Sequence variants of a minibinder against a Lacticaseibacillus DUF5082 domain-containing protein

The target is a DUF5082 domain-containing protein from Lacticaseibacillus: MADMDILQALLGSTQSSTSDAKAKIRKLKEAKSKLEPQIEEYETLAHSLTSLKTSTSHSTFKGTRREKFDSNLQEMTSALKSEIAKHHDAIQSINTKIGQLEMQADSMDSQIGQLIEQIAKLATD

The starting binder is: QFFNDFDKEFKKIKKLFKKAIKELKEAKKENKDDNDDLDDALETLQKSYKSFVKLNKLLKFVE

Predicted structure:
């Protein structure tokens, strides 16, 4: 049989933890909403860079400077492609954390309901 | 902690962007006629650089 003071302390602690989890969810969703459009813009622009080698004239842009540019562009587009995968991994990590926190908040909401019922039963005894 | 550390790769890619932009600006100086394809390429690189910088700021802020 649990003491009324212990049940009330546990209820308060669980309510505070639930509020903290929900606040983290809101912050993560806000961060995701800012990141996703920026990642999409980055991918579009990175893709357009791959065509600069052919979209610029080789008759007016040529020689050693052209060779430096093409070599640099190839290295740059390769590095950007690798970074795009990491950006998608970052979004998936955010999604996973949101899911974990939502499950935790749902579990704690259920515990709060159970604690309220237990406290009510004890008060009628 | 949700994101990979981009610091080393950010500096590398930033340097590559600056080098590419420099080469296009020098190529424009070497041509006396306006060259629309070099202007378009330079605009694309500059927009891409700005987007790259903005994205990395957002990623560091979230970390």
């Amino acid at each position: 049989m649990a003491d009324m003071d212990i049940l009330q302390a546990l209820l308060g602690s669980t309510q505070s933890s639930t509020s903290d989890a929900k606040a983290k969810i809101r912050k993560l969703k806000e961060a995701k909403s800012k990141l996703e459009p920026q990642i999409e813009e980055y991918e579009t622009l990175a893709h357009s860079l791959t065509s600069l080698k052919t979209s610029t004239s080789h008759s007016t842009f040529k020689g050693t400077r052209r060779e430096k540019f093409d070599s640099n562009l190839q290295e740059m587009t390769s590095a950007l492609k690798s970074e795009i995968a990491k950006h998608h991994d970052a979004i998936q990590s955010i999604n996973t954390k949101i899911g974990q926190l939502e499950m935790q908040a749902d579990s704690m909401d259920s515990q709060i309901g159970q604690l309220i019922e237990q406290i009510a039963k004890l008060a009628t005894d | 902690q949700f994101f990979n550390d981009f610091d080393k790769e950010f500096k590398k890619i930033k340097k590559l962007f600056k080098k590419a932009i420099k080469e296009l600006k020098e190529a424009k100086k070497e041509n006396k006629d306006d060259n629309d394809d070099l202007d378009d390429a330079l605009e694309t690189l500059q927009k891409s650089y700005k987007s790259f910088v903005k994205l990395n700021k957002l990623l560091k802020f979230v970390e």

All structures and binding outcomes described here are computed predictions, not measurements.

In this model, Leu16Tyr with Leu45Phe appears to leave binding about the same. In helix 1, binder Tyr16 keeps the leucine's contacts and adds target Ala79. In helix 2, binder Phe45 still meets target Leu49, Leu52 and Phe69 and also reaches Leu73 and Met76, while binder Phe17 loses target Leu80. The larger rings seem to fit without net benefit, and the parent sequence is unchanged.

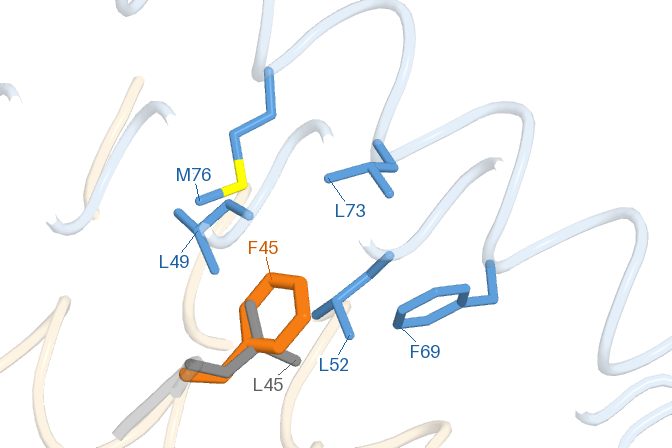
Leu45Phe with target Leu49, Leu52, Phe69, Leu73 and Met76, showing the old side chain in gray, the new one in orange and target residues in blue. The close-ups each come from a single predicted structure, whose polar contacts are dashed; a bond that most other predictions lack is treated as absent in the text.

The Leu55Phe variant is predicted to bind more weakly than the parent sequence and is dropped. Binder Leu55, in helix 2, sits among target Gln38, Ile39, Tyr42 and His87. The variant cannot be placed reliably, possibly because this site has too little room for a rigid ring.

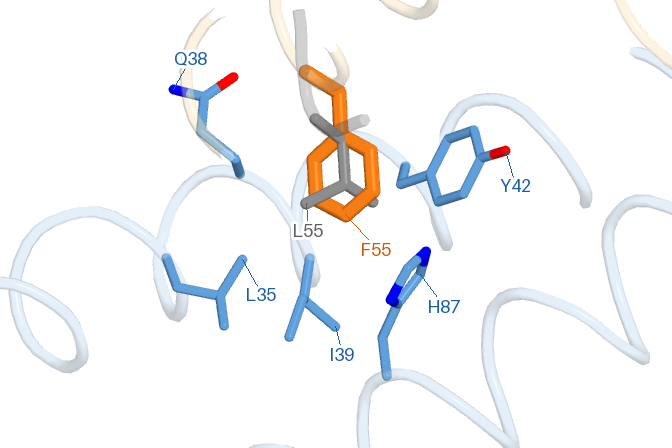
Leu55Phe with target Leu35, Gln38, Ile39, Tyr42 and His87.

The model suggests that Leu24Tyr with Phe52Val greatly hinders recognition, and neither edit is kept. In the parent sequence, Leu24 contacts target Phe61 and Phe69, and binder Phe52 rests against target Tyr42. No dependable complex emerges, so crowding at position 24 and lost packing at position 52 are only possible explanations.

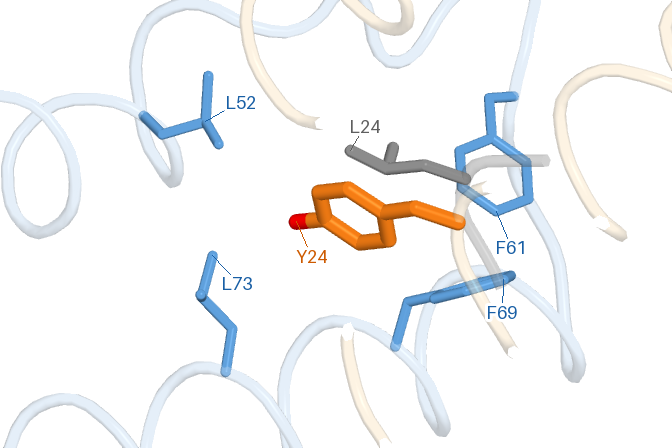
Leu24Tyr with target Leu52, Phe61, Phe69 and Leu73.

Glu9Asp is predicted to enhance affinity, and this variant becomes the parent sequence. Binder Glu9, in helix 1, lies against the similarly charged target Glu83, whereas the shorter Asp9 forms a salt bridge with target Lys86. Trading repulsion for attraction probably explains the gain. Binder Asn31 also gains packing against target Thr60.

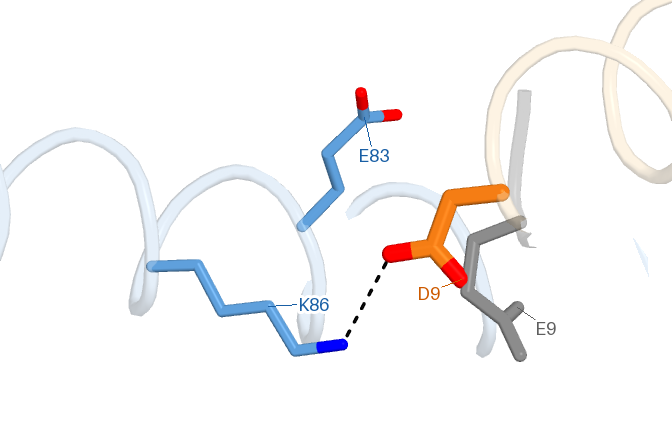
Glu9Asp with target Glu83 and Lys86.

When Phe3Ile and Val62Glu are made together, predicted binding goes down, and both are discarded. Binder Phe3 contacts target Leu35, Ala90 and Ile94, and binder Val62, at the other end of the chain, also touches that leucine. The variant's placement is uncertain; a smaller side chain or a new charge may suit this nonpolar patch poorly.

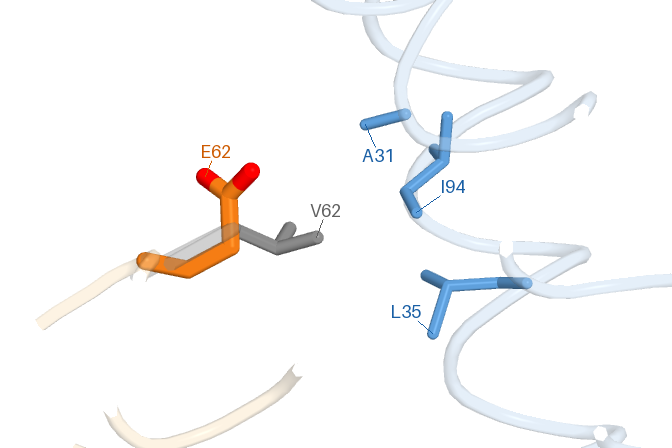
Val62Glu, overlaid on the earlier design's pose, with target Ala31, Leu35 and Ile94.

Ile13Val with Leu24Gln is flagged as a predicted affinity loss and is not retained. Binder Ile13 fits against target Ala79, Leu80 and Glu83, which valine only grazes. Binder Gln24 keeps target Phe69 but loses Phe61, and binder Glu23 loses its salt bridge to target Arg65. Reduced hydrophobic coverage by helix 1 may outweigh the contacts gained nearby.

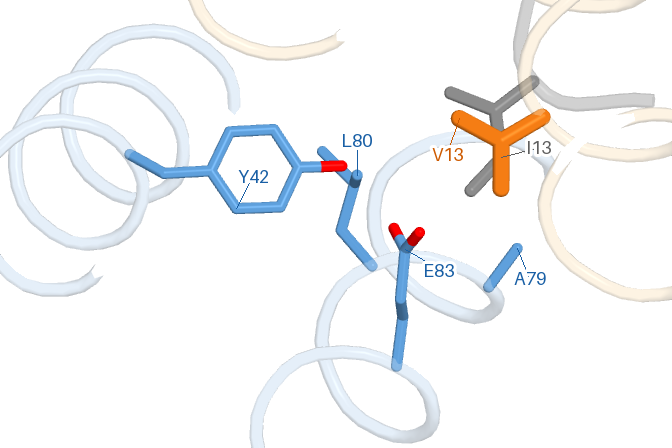
Ile13Val with target Tyr42, Ala79, Leu80 and Glu83.

In this model, Phe2Tyr with Asn31His appears to weaken binding, so the parent sequence stands. Binder Phe2 contacts target Leu28, Ser93, Ile94 and Lys97, but Tyr2 finds no stable partner. In the binder's loop, His31 preserves the asparagine's hydrogen bond to the backbone of target Thr60. The added hydroxyl is the likelier cause, although the edits are not separated.

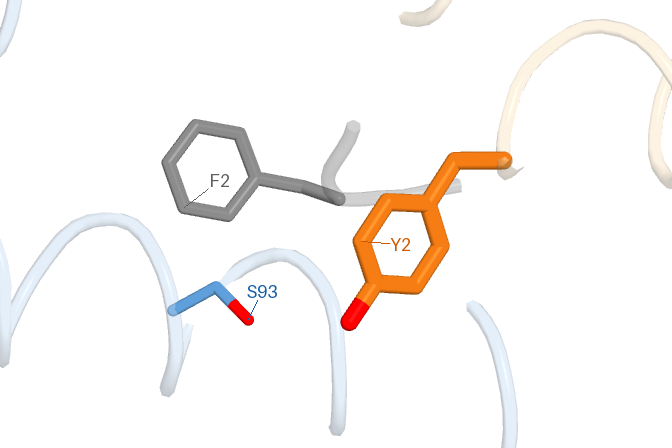
Phe2Tyr with target Ser93, the old binder overlaid on the new pose.

The variant carrying Phe17Leu and Asp34Asn has weaker computed binding than the parent sequence and is set aside. Binder Phe17, in helix 1, spans target Leu49, Met76 and Leu80, whereas leucine reaches only Met76. Binder loop position 34 makes no lasting contact in either form, which suggests that the cost lies in a less well filled hydrophobic patch.

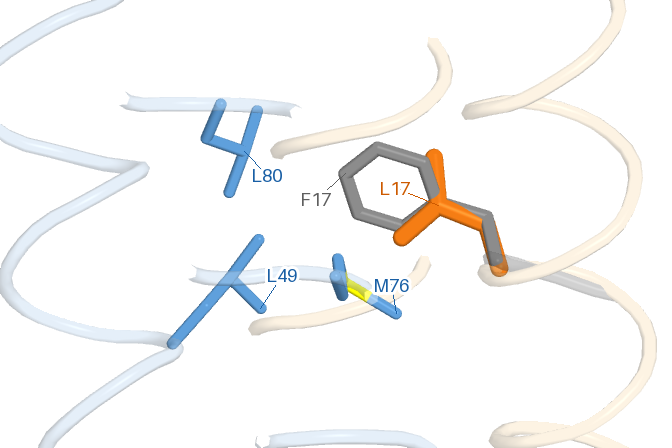
Phe17Leu with target Leu49, Met76 and Leu80.

The model suggests that Lys12Tyr with Leu59Phe enhances recognition, and both enter the parent sequence. Binder Lys12 only brushes target Glu75, while Tyr12 hydrogen-bonds to it and lies against target Ala79. Binder Phe59 keeps the leucine's contact with target Leu35 and adds Ile39, His87 and Ala90. Either ring may supply the gain, which comes despite binder Phe2 losing much of its packing.

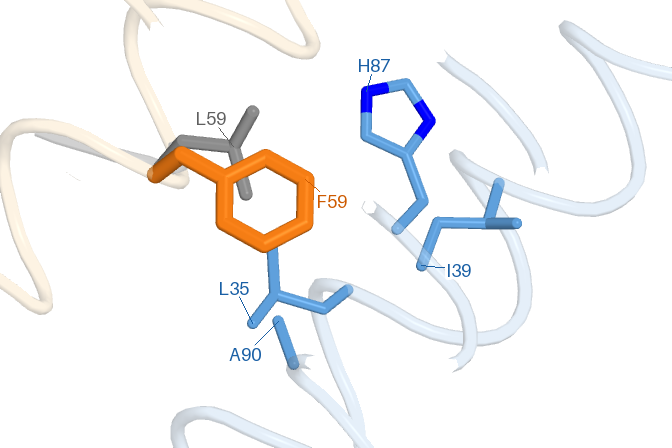
Leu59Phe with target Leu35, Ile39, His87 and Ala90.

Lys19Arg is predicted to be roughly affinity-neutral and is not adopted. Both side chains contact target Asn72 from helix 1 and carry the same charge, so arginine seems to offer nothing new.

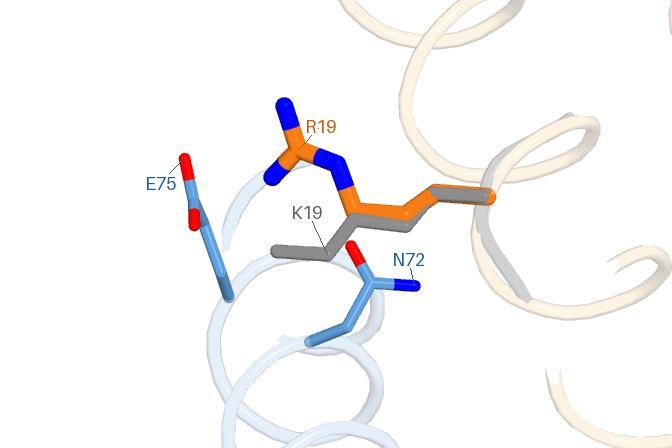
Lys19Arg with target Asn72 and Glu75.

When Ser48Thr and Val62Leu are made in helix 2, predicted binding goes up, and both are carried forward. Binder Ser48 contacts target Leu49; threonine adds packing against target Leu45 and Ala46 and hydrogen-bonds to the backbone of that Leu45. Binder Leu62 settles against target Ala31 and Leu35, which valine scarcely reaches, and binder Phe2 regains contacts. Modestly larger side chains plausibly close gaps at one or both sites.

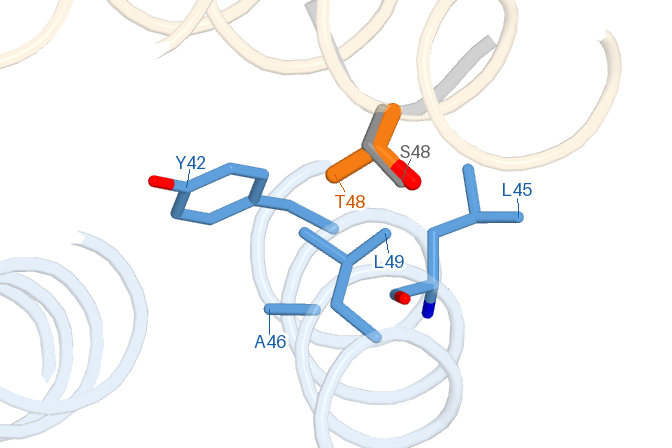
Ser48Thr with target Tyr42, Leu45, Ala46 and Leu49.

Phe17Leu on its own is flagged as a predicted affinity loss, leaving the parent sequence as it is. Leucine again keeps target Met76 while losing Leu49 and Leu80, and binder Phe2 and Phe3 also shed contacts. This isolated edit supports the inference that the ring fills the patch better.

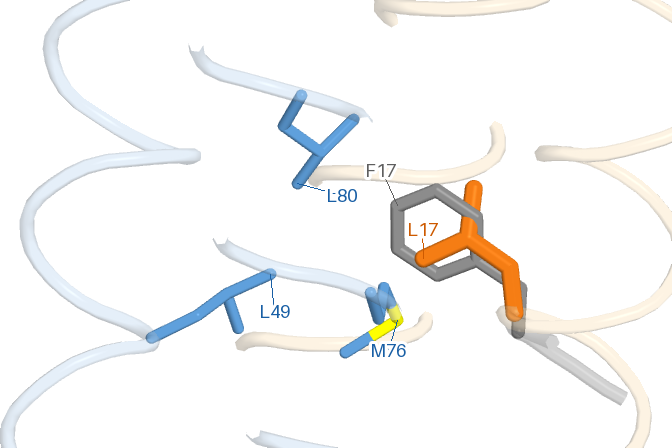
Phe17Leu with target Leu49, Met76 and Leu80.

In this model, Phe17Glu with Glu23Arg appears to make binding far worse, and the pair is rejected. The variant has no reliable docked arrangement, but the earlier contacts suggest two problems. Binder Glu17 would bring a charge among target Leu49, Met76 and Leu80, and binder Arg23 would turn a salt bridge with target Arg65 into repulsion.

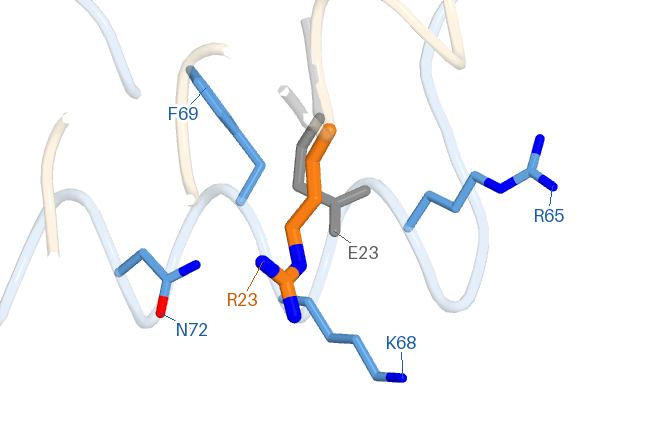
Glu23Arg with target Arg65, Lys68, Phe69 and Asn72.

The variant with Phe2Tyr and Leu58Ser is predicted to bind much more weakly than the parent sequence and is dropped. Binder position 2 exchanges target Leu28, Ser93, Ile94 and Lys97 for Ala90. Binder Leu58 covers target Lys34, Leu35 and Gln38, whereas serine only skims Gln38. Binder Phe3 also loses contacts and Asp9 approaches target Glu83, so this whole end of the interface may be disturbed.

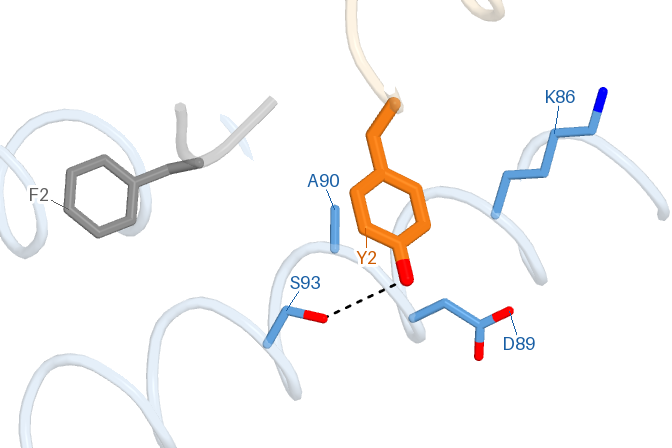
Phe2Tyr with target Lys86, Asp89, Ala90 and Ser93, the old binder overlaid on the new pose.

The model suggests that Phe17Leu with Phe52Gln enhances recognition, and this variant becomes the parent sequence. Binder Leu17 again contacts only target Met76. Binder Phe52 lies against target Tyr42 and Glu83; glutamine loses Glu83 but keeps Tyr42 and hydrogen-bonds to it. Because Phe17Leu alone is unfavorable in the same background, the gain points to Phe52Gln, perhaps through that bond. Whether Gln52 would do better alongside Phe17 is untested.

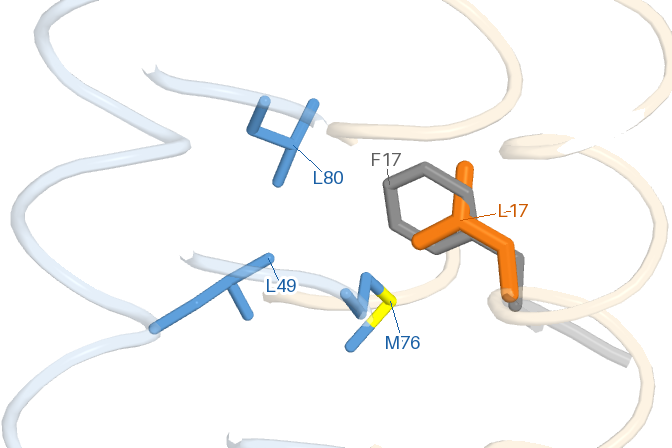
Phe17Leu with target Leu49, Met76 and Leu80.

Ala20Pro with Leu55Glu is predicted to reduce affinity sharply and is not kept. Binder Ala20 contacts target Phe69, and binder Leu55 contacts target Gln38, Ile39 and Tyr42. No trustworthy complex is obtained; proline may disrupt helix 1, and glutamate may be costly to bury beside target Ile39.

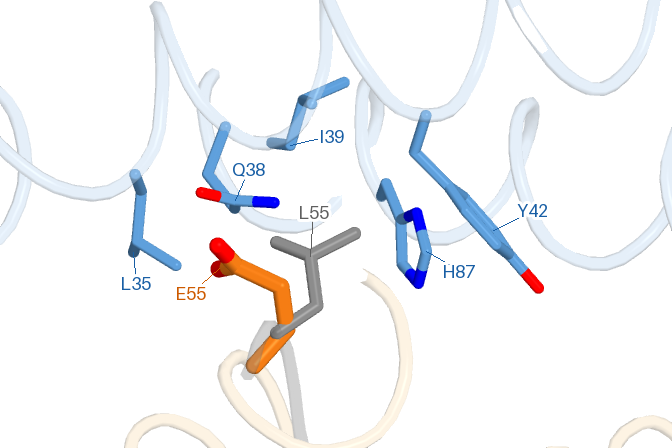
Leu55Glu, overlaid on the earlier design's pose, with target Leu35, Gln38, Ile39, Tyr42 and His87.

When Asp7Glu and Asp33Gly are made, predicted binding stays about level, and the parent sequence is retained. Binder positions 7, in helix 1, and 33, in the loop, make no persistent contact with the target before or after, which probably explains their tolerance.

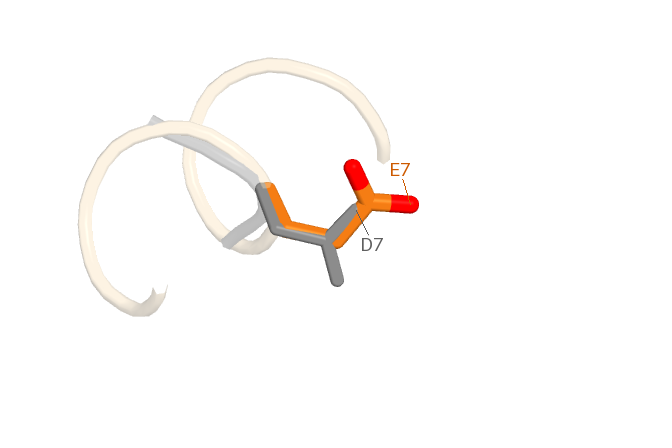
Asp7Glu, with no target residue close enough to be drawn.

The best design overall carries Glu9Asp, Lys12Tyr, Phe17Leu, Ser48Thr, Phe52Gln, Leu59Phe and Val62Leu. It is predicted to bind far better than the starting binder, with a confidently modelled interface.

Its sequence is: QFFNDFDKDFKYIKKLLKKAIKELKEAKKENKDDNDDLDDALETLQKTYKSQVKLNKLFKFLE

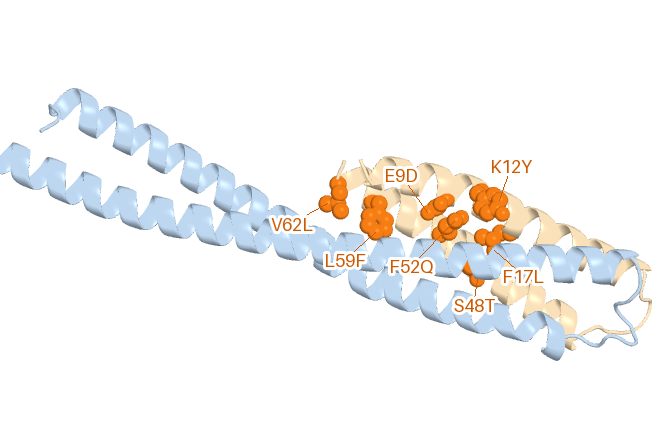
The final complex, with the target in pale blue, the binder in pale orange and side chains that differ from the start as orange spheres.

For this target, the predictions favor two helices with a closely fitted hydrophobic face. Binder Ile13, Leu24, Leu45, Leu55 and Leu58 cover a strip that includes target Leu35, Ile39, Leu49, Phe61, Phe69, Met76 and Leu80. Binder position 17 appears to need a nonpolar side chain, and phenylalanine outperforms leucine in the direct comparison, even though the best design has leucine. Added bulk is favored in the binder pairs Tyr12 with Phe59 and Thr48 with Leu62, with individual contributions unresolved.

Polar side chains are favored where they have a partner: binder Asp9 with target Lys86, binder Gln52 with target Tyr42, and binder Glu23 and Glu30 with target Arg65. The predictions disfavor phenylalanine at binder position 55 and a longer acid at position 9, beside target Glu83. Paired edits also argue, less specifically, against charges at binder positions 17, 55 and 62, a positive charge at 23, tyrosine at 2, tyrosine or glutamine at 24, smaller side chains at 3, 13 and 58, valine at 52, and proline within helix 1.